A phenylalanine on a short helix of the target lay at the centre of the site, with side chains from two binder helices and a loop gathered around it. The target was the peptidyl-prolyl cis-trans isomerase cyp3 of Schizosaccharomyces pombe, and the binder was an 83-residue minibinder.

Target sequence: MSTEPVVFMDIAIDGRLLGRIKIRLFSSIVPKTAENFRQFCTGETLGVNQKPIGYKNSTFHRIIQGFMIQGGDFVSGDGTGSATIFNSRTFPDENFTLKHDRPGLLSMANAGKDSNGCQFFITTVPCDFLDGKHVVFGEVIEGYDIVKEIESTPVGANSRPKSNVAIVECGEM

Starting binder: MTKAEKNKAILQILLILKYVESGGEFDKLLKKVLKEYNEAENDEEREKIEITKELVLKYLDKFAKKYKSIKNLREFFLEILKQ

That phenylalanine was target Phe129. Each design below mutated the template, meaning the best binder so far. However plausible they look, all structures and binding effects here were computed, not measured.

## Design 1: Lys68Ala

Binder Lys68, in helix 5, hydrogen-bonded through its backbone to target Asp128. Lys68Ala made predicted binding no different, and the template was unchanged. Alanine kept the backbone bond, which suggested that the lysine side chain added little.

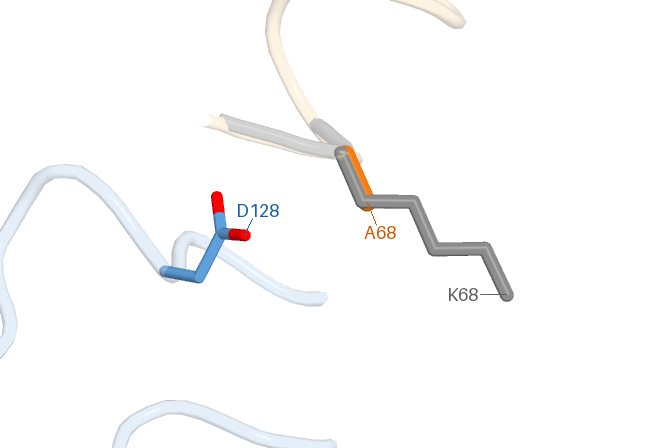
Lys68Ala beside target Asp128, with the old side chain in gray, the new one in orange and the target in blue. Here and below, any dashes link polar atoms that lie close in one sampled model; the text follows the consensus of the predictions, so the two can differ.

## Design 2: Gln12Arg

Binder Gln12, in helix 1, only grazed target Ile64 and Gln65. Gln12Arg counted as an upgrade to predicted binding and became the template. Arginine lay against both residues and hydrogen-bonded to Gln65, probably because its longer side chain spanned a gap that glutamine left open.

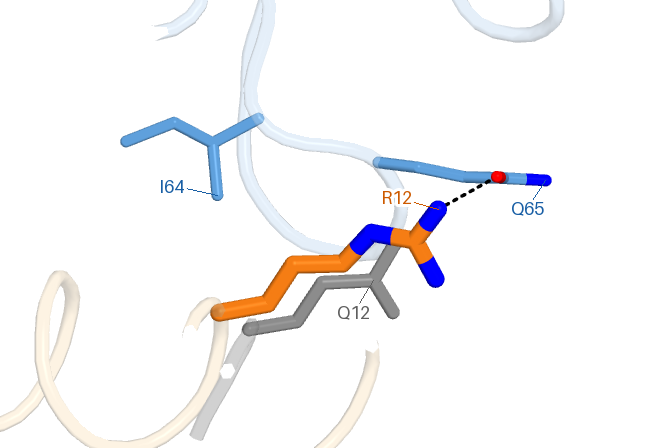
Gln12Arg with target Ile64 and Gln65.

## Design 3: Asn7Gln + Tyr37Arg + Phe76Lys

Binder Asn7, Tyr37 and Phe76, in helices 1, 2 and 5, had no lasting contact with the target. Note on this trio: predicted binding went down, and it was dropped. Lys76 brushed target Val125, and binder Val20 and Asn38 gained hydrogen bonds, but binder Arg12 slipped off target Ile64. No single mutation could be blamed.

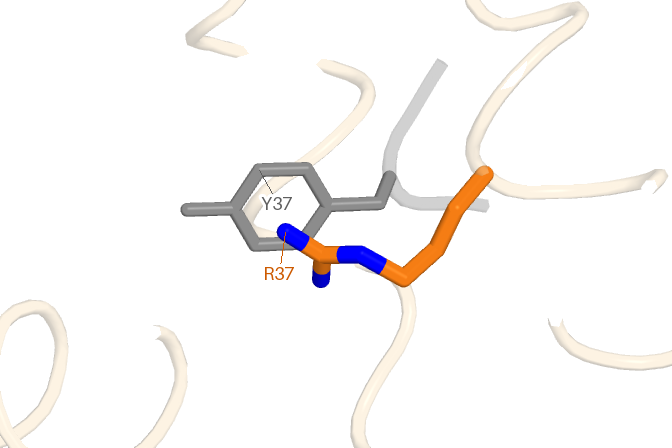
Tyr37Arg, with no target residue near enough to draw.

## Design 4: Tyr19Met

Binder Tyr19, in helix 1, hydrogen-bonded to target Arg62 and nestled against target Phe67, Phe129 and Leu130. Tyr19Met made modelled binding weaker, so tyrosine stayed. Methionine kept the hydrophobic contacts but lost the bond to Arg62, and binder Arg12 left target Ile64. Packing alone seemed insufficient here.

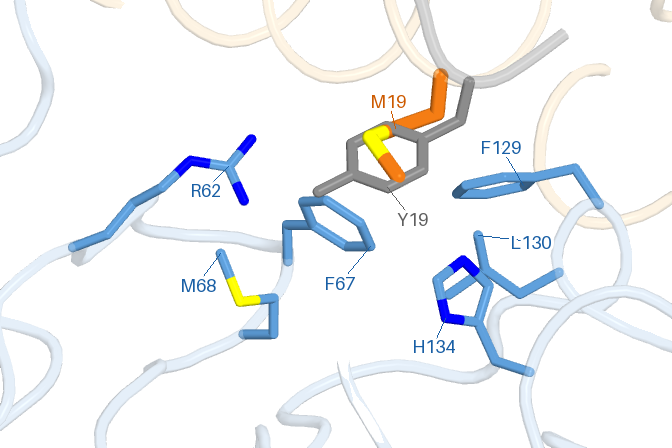
Tyr19Met among target Arg62, Phe67, Phe129 and Leu130.

## Design 5: Tyr19Ala

Tyr19Ala cut the same tyrosine, between target Arg62 and the hydrophobic patch, back to a methyl group. It was a predicted downgrade to binding and was not kept. Alanine reached only target Phe129, and binder Arg12 again lost target Ile64. The missing ring and hydroxyl were the likely cause.

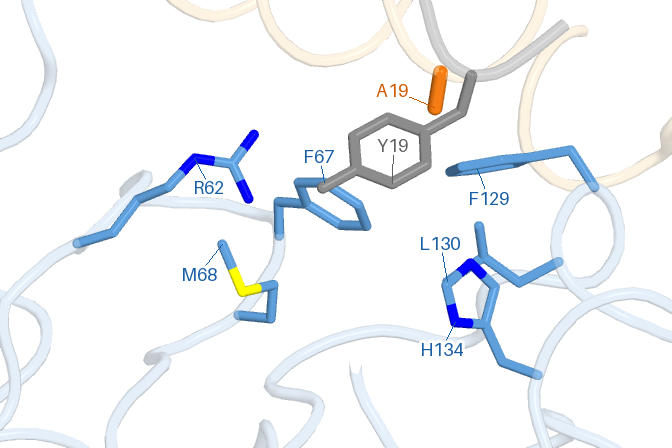
Tyr19Ala facing target Arg62, Phe67, Phe129 and Leu130.

## Design 6: Tyr19His + Tyr67Trp

Binder Tyr19 linked target Arg62 to the hydrophobic patch, while binder Tyr67, in a loop, rested on target Asp128 and Phe129. Note on this pair: computed binding went down, and the template stood. Trp67 kept the same partners. His19 retained the packing and added a backbone bond to target Lys133 but missed Arg62, while binder Arg12 lost target Ile64. Histidine may have been too short, although neither mutation was tested alone.

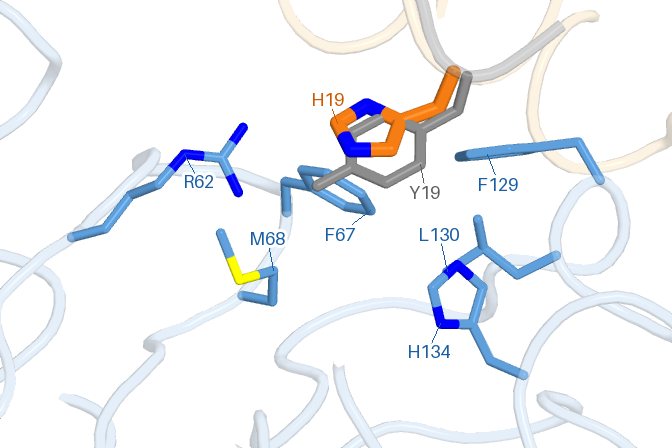
Tyr19His with target Arg62, Phe67, Phe129 and Leu130.

## Design 7: Lys31Ala + Thr52Asp

Neither binder Lys31, in helix 2, nor Thr52, in a loop, touched the target consistently. The pair made predicted binding slightly stronger and entered the template. Both new residues also stayed off the interface, while binder Lys8 gained a hydrogen bond to the backbone of target Val155. The small benefit was presumably indirect and could not be assigned to either mutation.

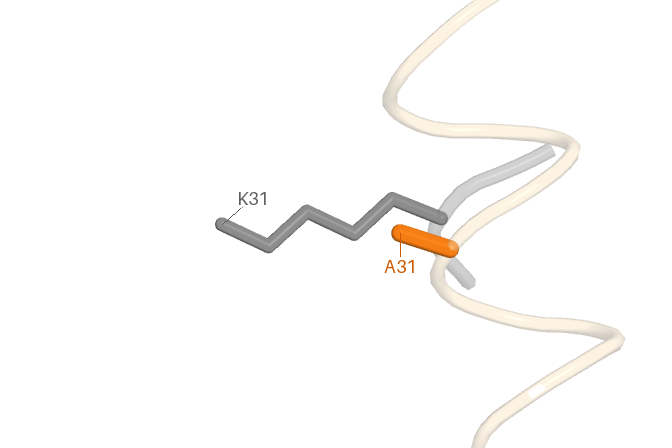
Lys31Ala, with no target residue close enough to show.

## Design 8: Phe76Lys

Binder Phe76, in helix 5, had no regular target partner. Phe76Lys alone read as neutral for predicted binding and was not adopted. Lysine found no partner either. Binder Arg12 and Leu15 lost target Ile64, perhaps offset by binder Tyr19 and Ser69 settling against target Arg62 and Cys127, respectively.

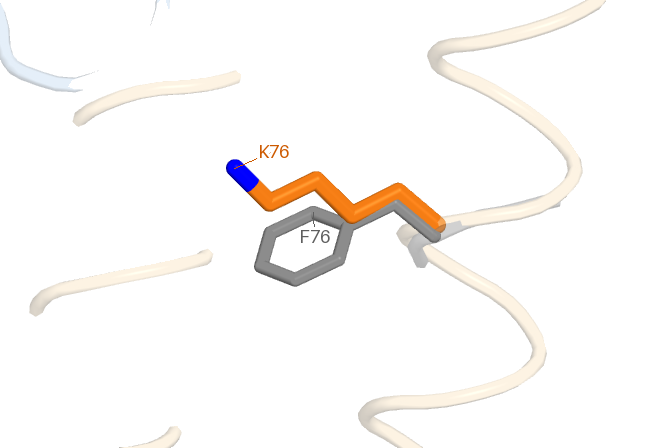
Phe76Lys, with no target residue within drawing range.

## Design 9: Glu36Lys + Tyr37Arg + Asn72Val

In this template, binder Tyr37 leaned on target Ala157, while binder Glu36 (helix 2) and Asn72 (helix 5) lay off the interface. Note on these mutations: predicted binding stayed put, as did the template. None of the new side chains engaged the target. Binder Asp43 gained a salt bridge to target Lys162, possibly balancing contacts lost by binder Lys8, Leu11 and Leu15.

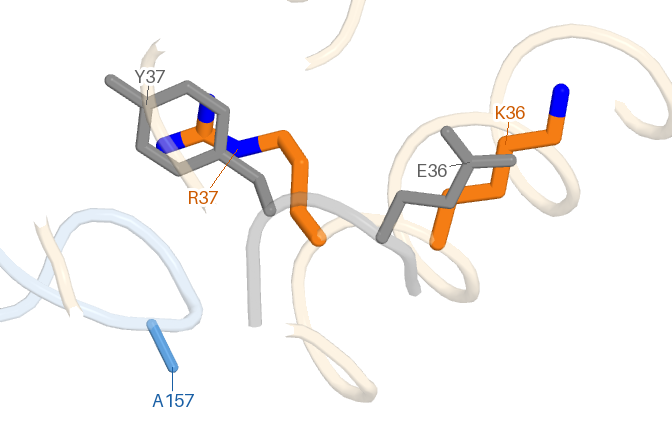
Tyr37Arg and Glu36Lys with target Ala157.

## Design 10: Tyr19Glu + Gly23Asp + Tyr37Lys

Binder Tyr19 held target Arg62 and the hydrophobic patch, binder Tyr37 touched target Ala157, and binder Gly23 sat in a loop without a partner. The combination made modelled binding weaker and was set aside. Glu19 formed a salt bridge with target Arg62 and kept Phe67, but lost Phe129 and Leu130. Asp23 and Lys37 made no stable contact. A charge pair apparently could not replace the ring, though the other mutations may have contributed.

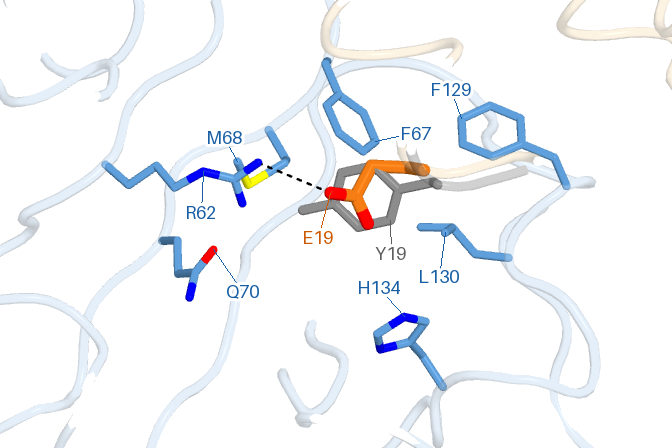
Tyr19Glu among target Arg62, Phe67, Gln70, Phe129 and Leu130.

## Design 11: Leu29His + Leu30Phe + Tyr37Arg

Of these binder helix 2 residues, only Tyr37 met the target, at Ala157. The set amounted to a downgrade in predicted binding and was discarded. Arg37 merely skimmed target Gly156, and binder Lys8, Leu11 and Ile16 lost contacts. Replacing the leucines may have disturbed the binder's own packing, but the contacts did not establish that.

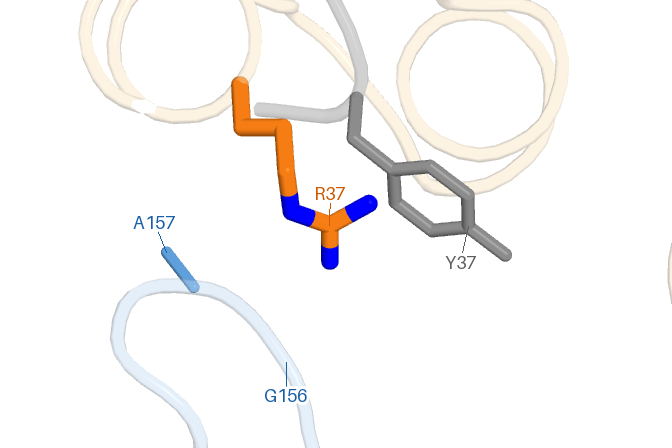
Tyr37Arg near target Gly156 and Ala157.

## Design 12: Ile16Phe

Binder Ile16, in helix 1, fitted against target Ile64, Phe67 and Phe129. Ile16Phe made predicted binding far weaker, and isoleucine stayed. The binder could no longer be placed reliably on the target, so no new contacts could be read. The rigid, larger ring probably overfilled a snug space.

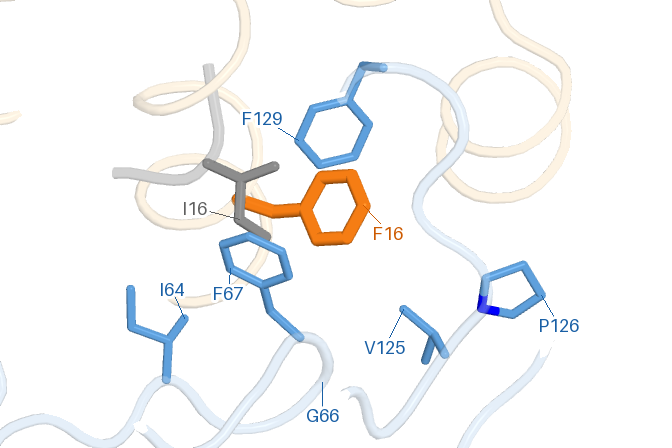
Ile16Phe with target Ile64, Phe67, Val125 and Phe129.

## Design 13: Leu11Lys + Glu36Lys + Asn42Ser

Binder Leu11, in helix 1, lay against target Ala157, whereas binder Glu36 and the loop residue Asn42 had no persistent contacts. Note on this set: computed binding went down sharply, and the template held. Lys11 only brushed target Gly156, Asn158 and Ser159, the other new residues stayed clear, and binder Lys8 and Arg12 rearranged around target Gln65. Putting a charge at a hydrophobic contact was a plausible cause, but it was not isolated.

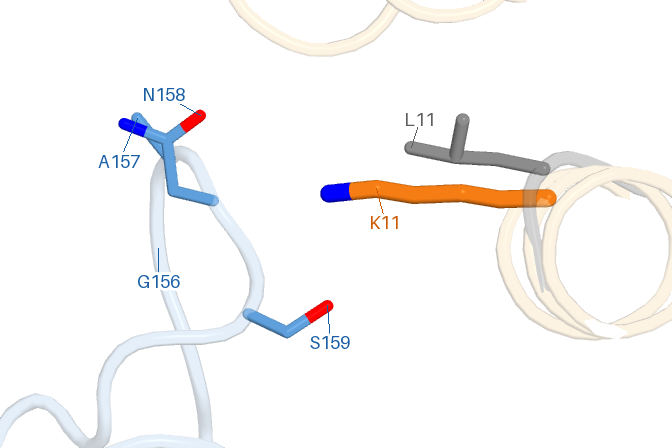
Leu11Lys beside target Gly156, Ala157, Asn158 and Ser159.

## Design 14: Tyr37Arg + Glu45Asp + Arg46Ile

Binder Tyr37 rested on target Ala157. In binder helix 3, Glu45 had no partner and Arg46 sat near the like charge of target Lys162. Together the mutations made predicted binding stronger and gave the new template.

Arg37 hydrogen-bonded to the backbone of target Val155 and lay over Gly156. Binder Asn38 gained contacts with target Ala157 and the Asn158 backbone, and binder Arg12 bonded to the target Gln65 backbone, although binder Lys8, Leu11 and Ile16 lost contacts. Asp45 and Ile46 stayed off the target. Since Tyr37Arg had appeared in neutral and weaker designs, its value probably depended on context, perhaps including the relief of repulsion at position 46.

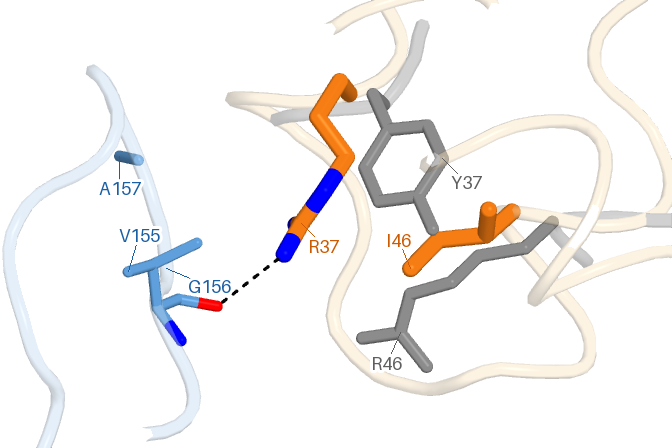
Tyr37Arg and Arg46Ile with target Val155, Gly156 and Ala157.

## Design 15: Asn38Glu + Ser69Tyr + Ile70Phe

Binder Asn38, in helix 2, touched target Ala157 and bonded to Asn158. In binder helix 5, Ser69 hydrogen-bonded to target Pro126 and Asp128, and both it and Ile70 met target Phe129. The trio was neutral for modelled binding and was not carried forward.

Glu38 kept its partners but lost the bond to the Asn158 backbone, and Phe70 stayed on Phe129. Tyr69 exchanged serine's side-chain bonds for a bond to the target Gly66 backbone and packing against target Val125. Gains and losses seemed to cancel.

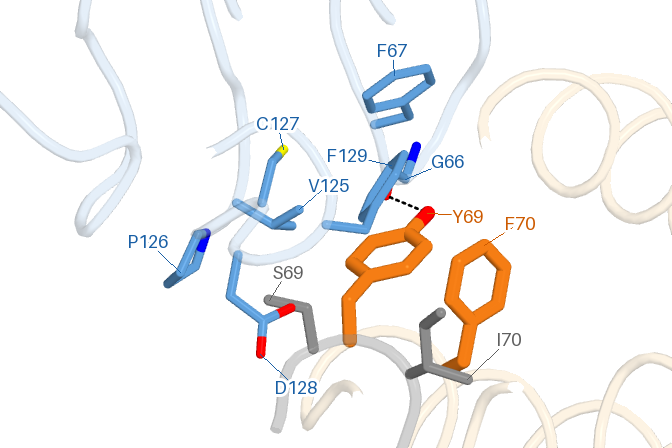
Ser69Tyr and Ile70Phe with target Gly66, Val125, Pro126, Asp128 and Phe129.

## Design 16: Phe76Lys

Binder Phe76 still lacked a target partner in the updated template. Note on Phe76Lys: predicted binding stayed put, and phenylalanine was retained. Lysine just grazed target Gly66, probably too lightly to matter.

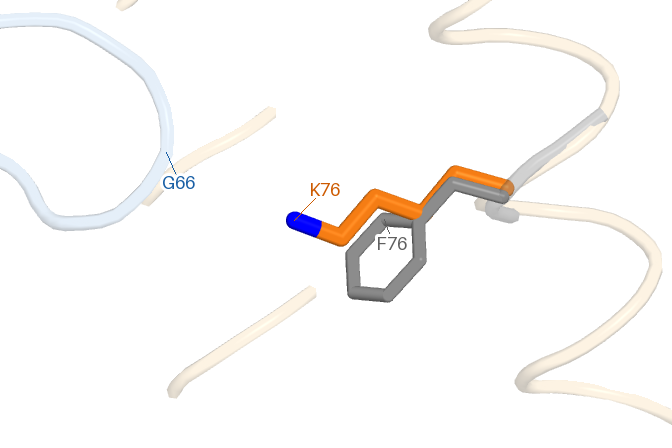
Phe76Lys near target Gly66.

## What the target favored

Design 14 was the best overall, with far stronger predicted binding than the start and a confidently modelled interface. It carried Gln12Arg + Lys31Ala + Tyr37Arg + Glu45Asp + Arg46Ile + Thr52Asp.

Final binder: MTKAEKNKAILRILLILKYVESGGEFDKLLAKVLKERNEAENDEDIEKIEIDKELVLKYLDKFAKKYKSIKNLREFFLEILKQ

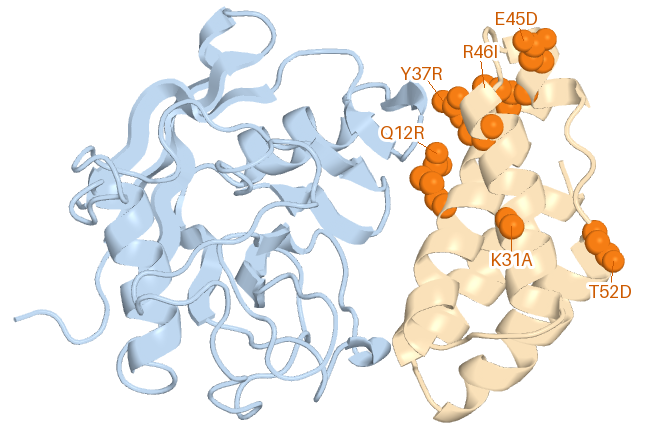
The final complex, with the target in pale blue, the binder in pale orange and side chains that differ from the start as orange spheres.

The predictions favored hydrophobic cover of target Ile64, Phe67, Phe129 and Leu130, supplied by binder Leu15, Ile16, Tyr19, Val20, Tyr67 and Ile70. Binder position 19 did best with tyrosine, which combined ring packing with a hydrogen bond to target Arg62, and position 12 preferred the reach of arginine to glutamine.

At the edges, binder Arg37 and Asn38 hydrogen-bonded along target Val155 to Asn158, while binder Ser69 and the backbone at position 68 held target Asp128. These edges tolerated more change, as did binder position 76. The predictions argued against a bulky ring at binder position 16 and against replacing Tyr19. Less certainly, because the mutations came in groups, they also disfavored lysine at binder position 11 and positive charge near target Lys162.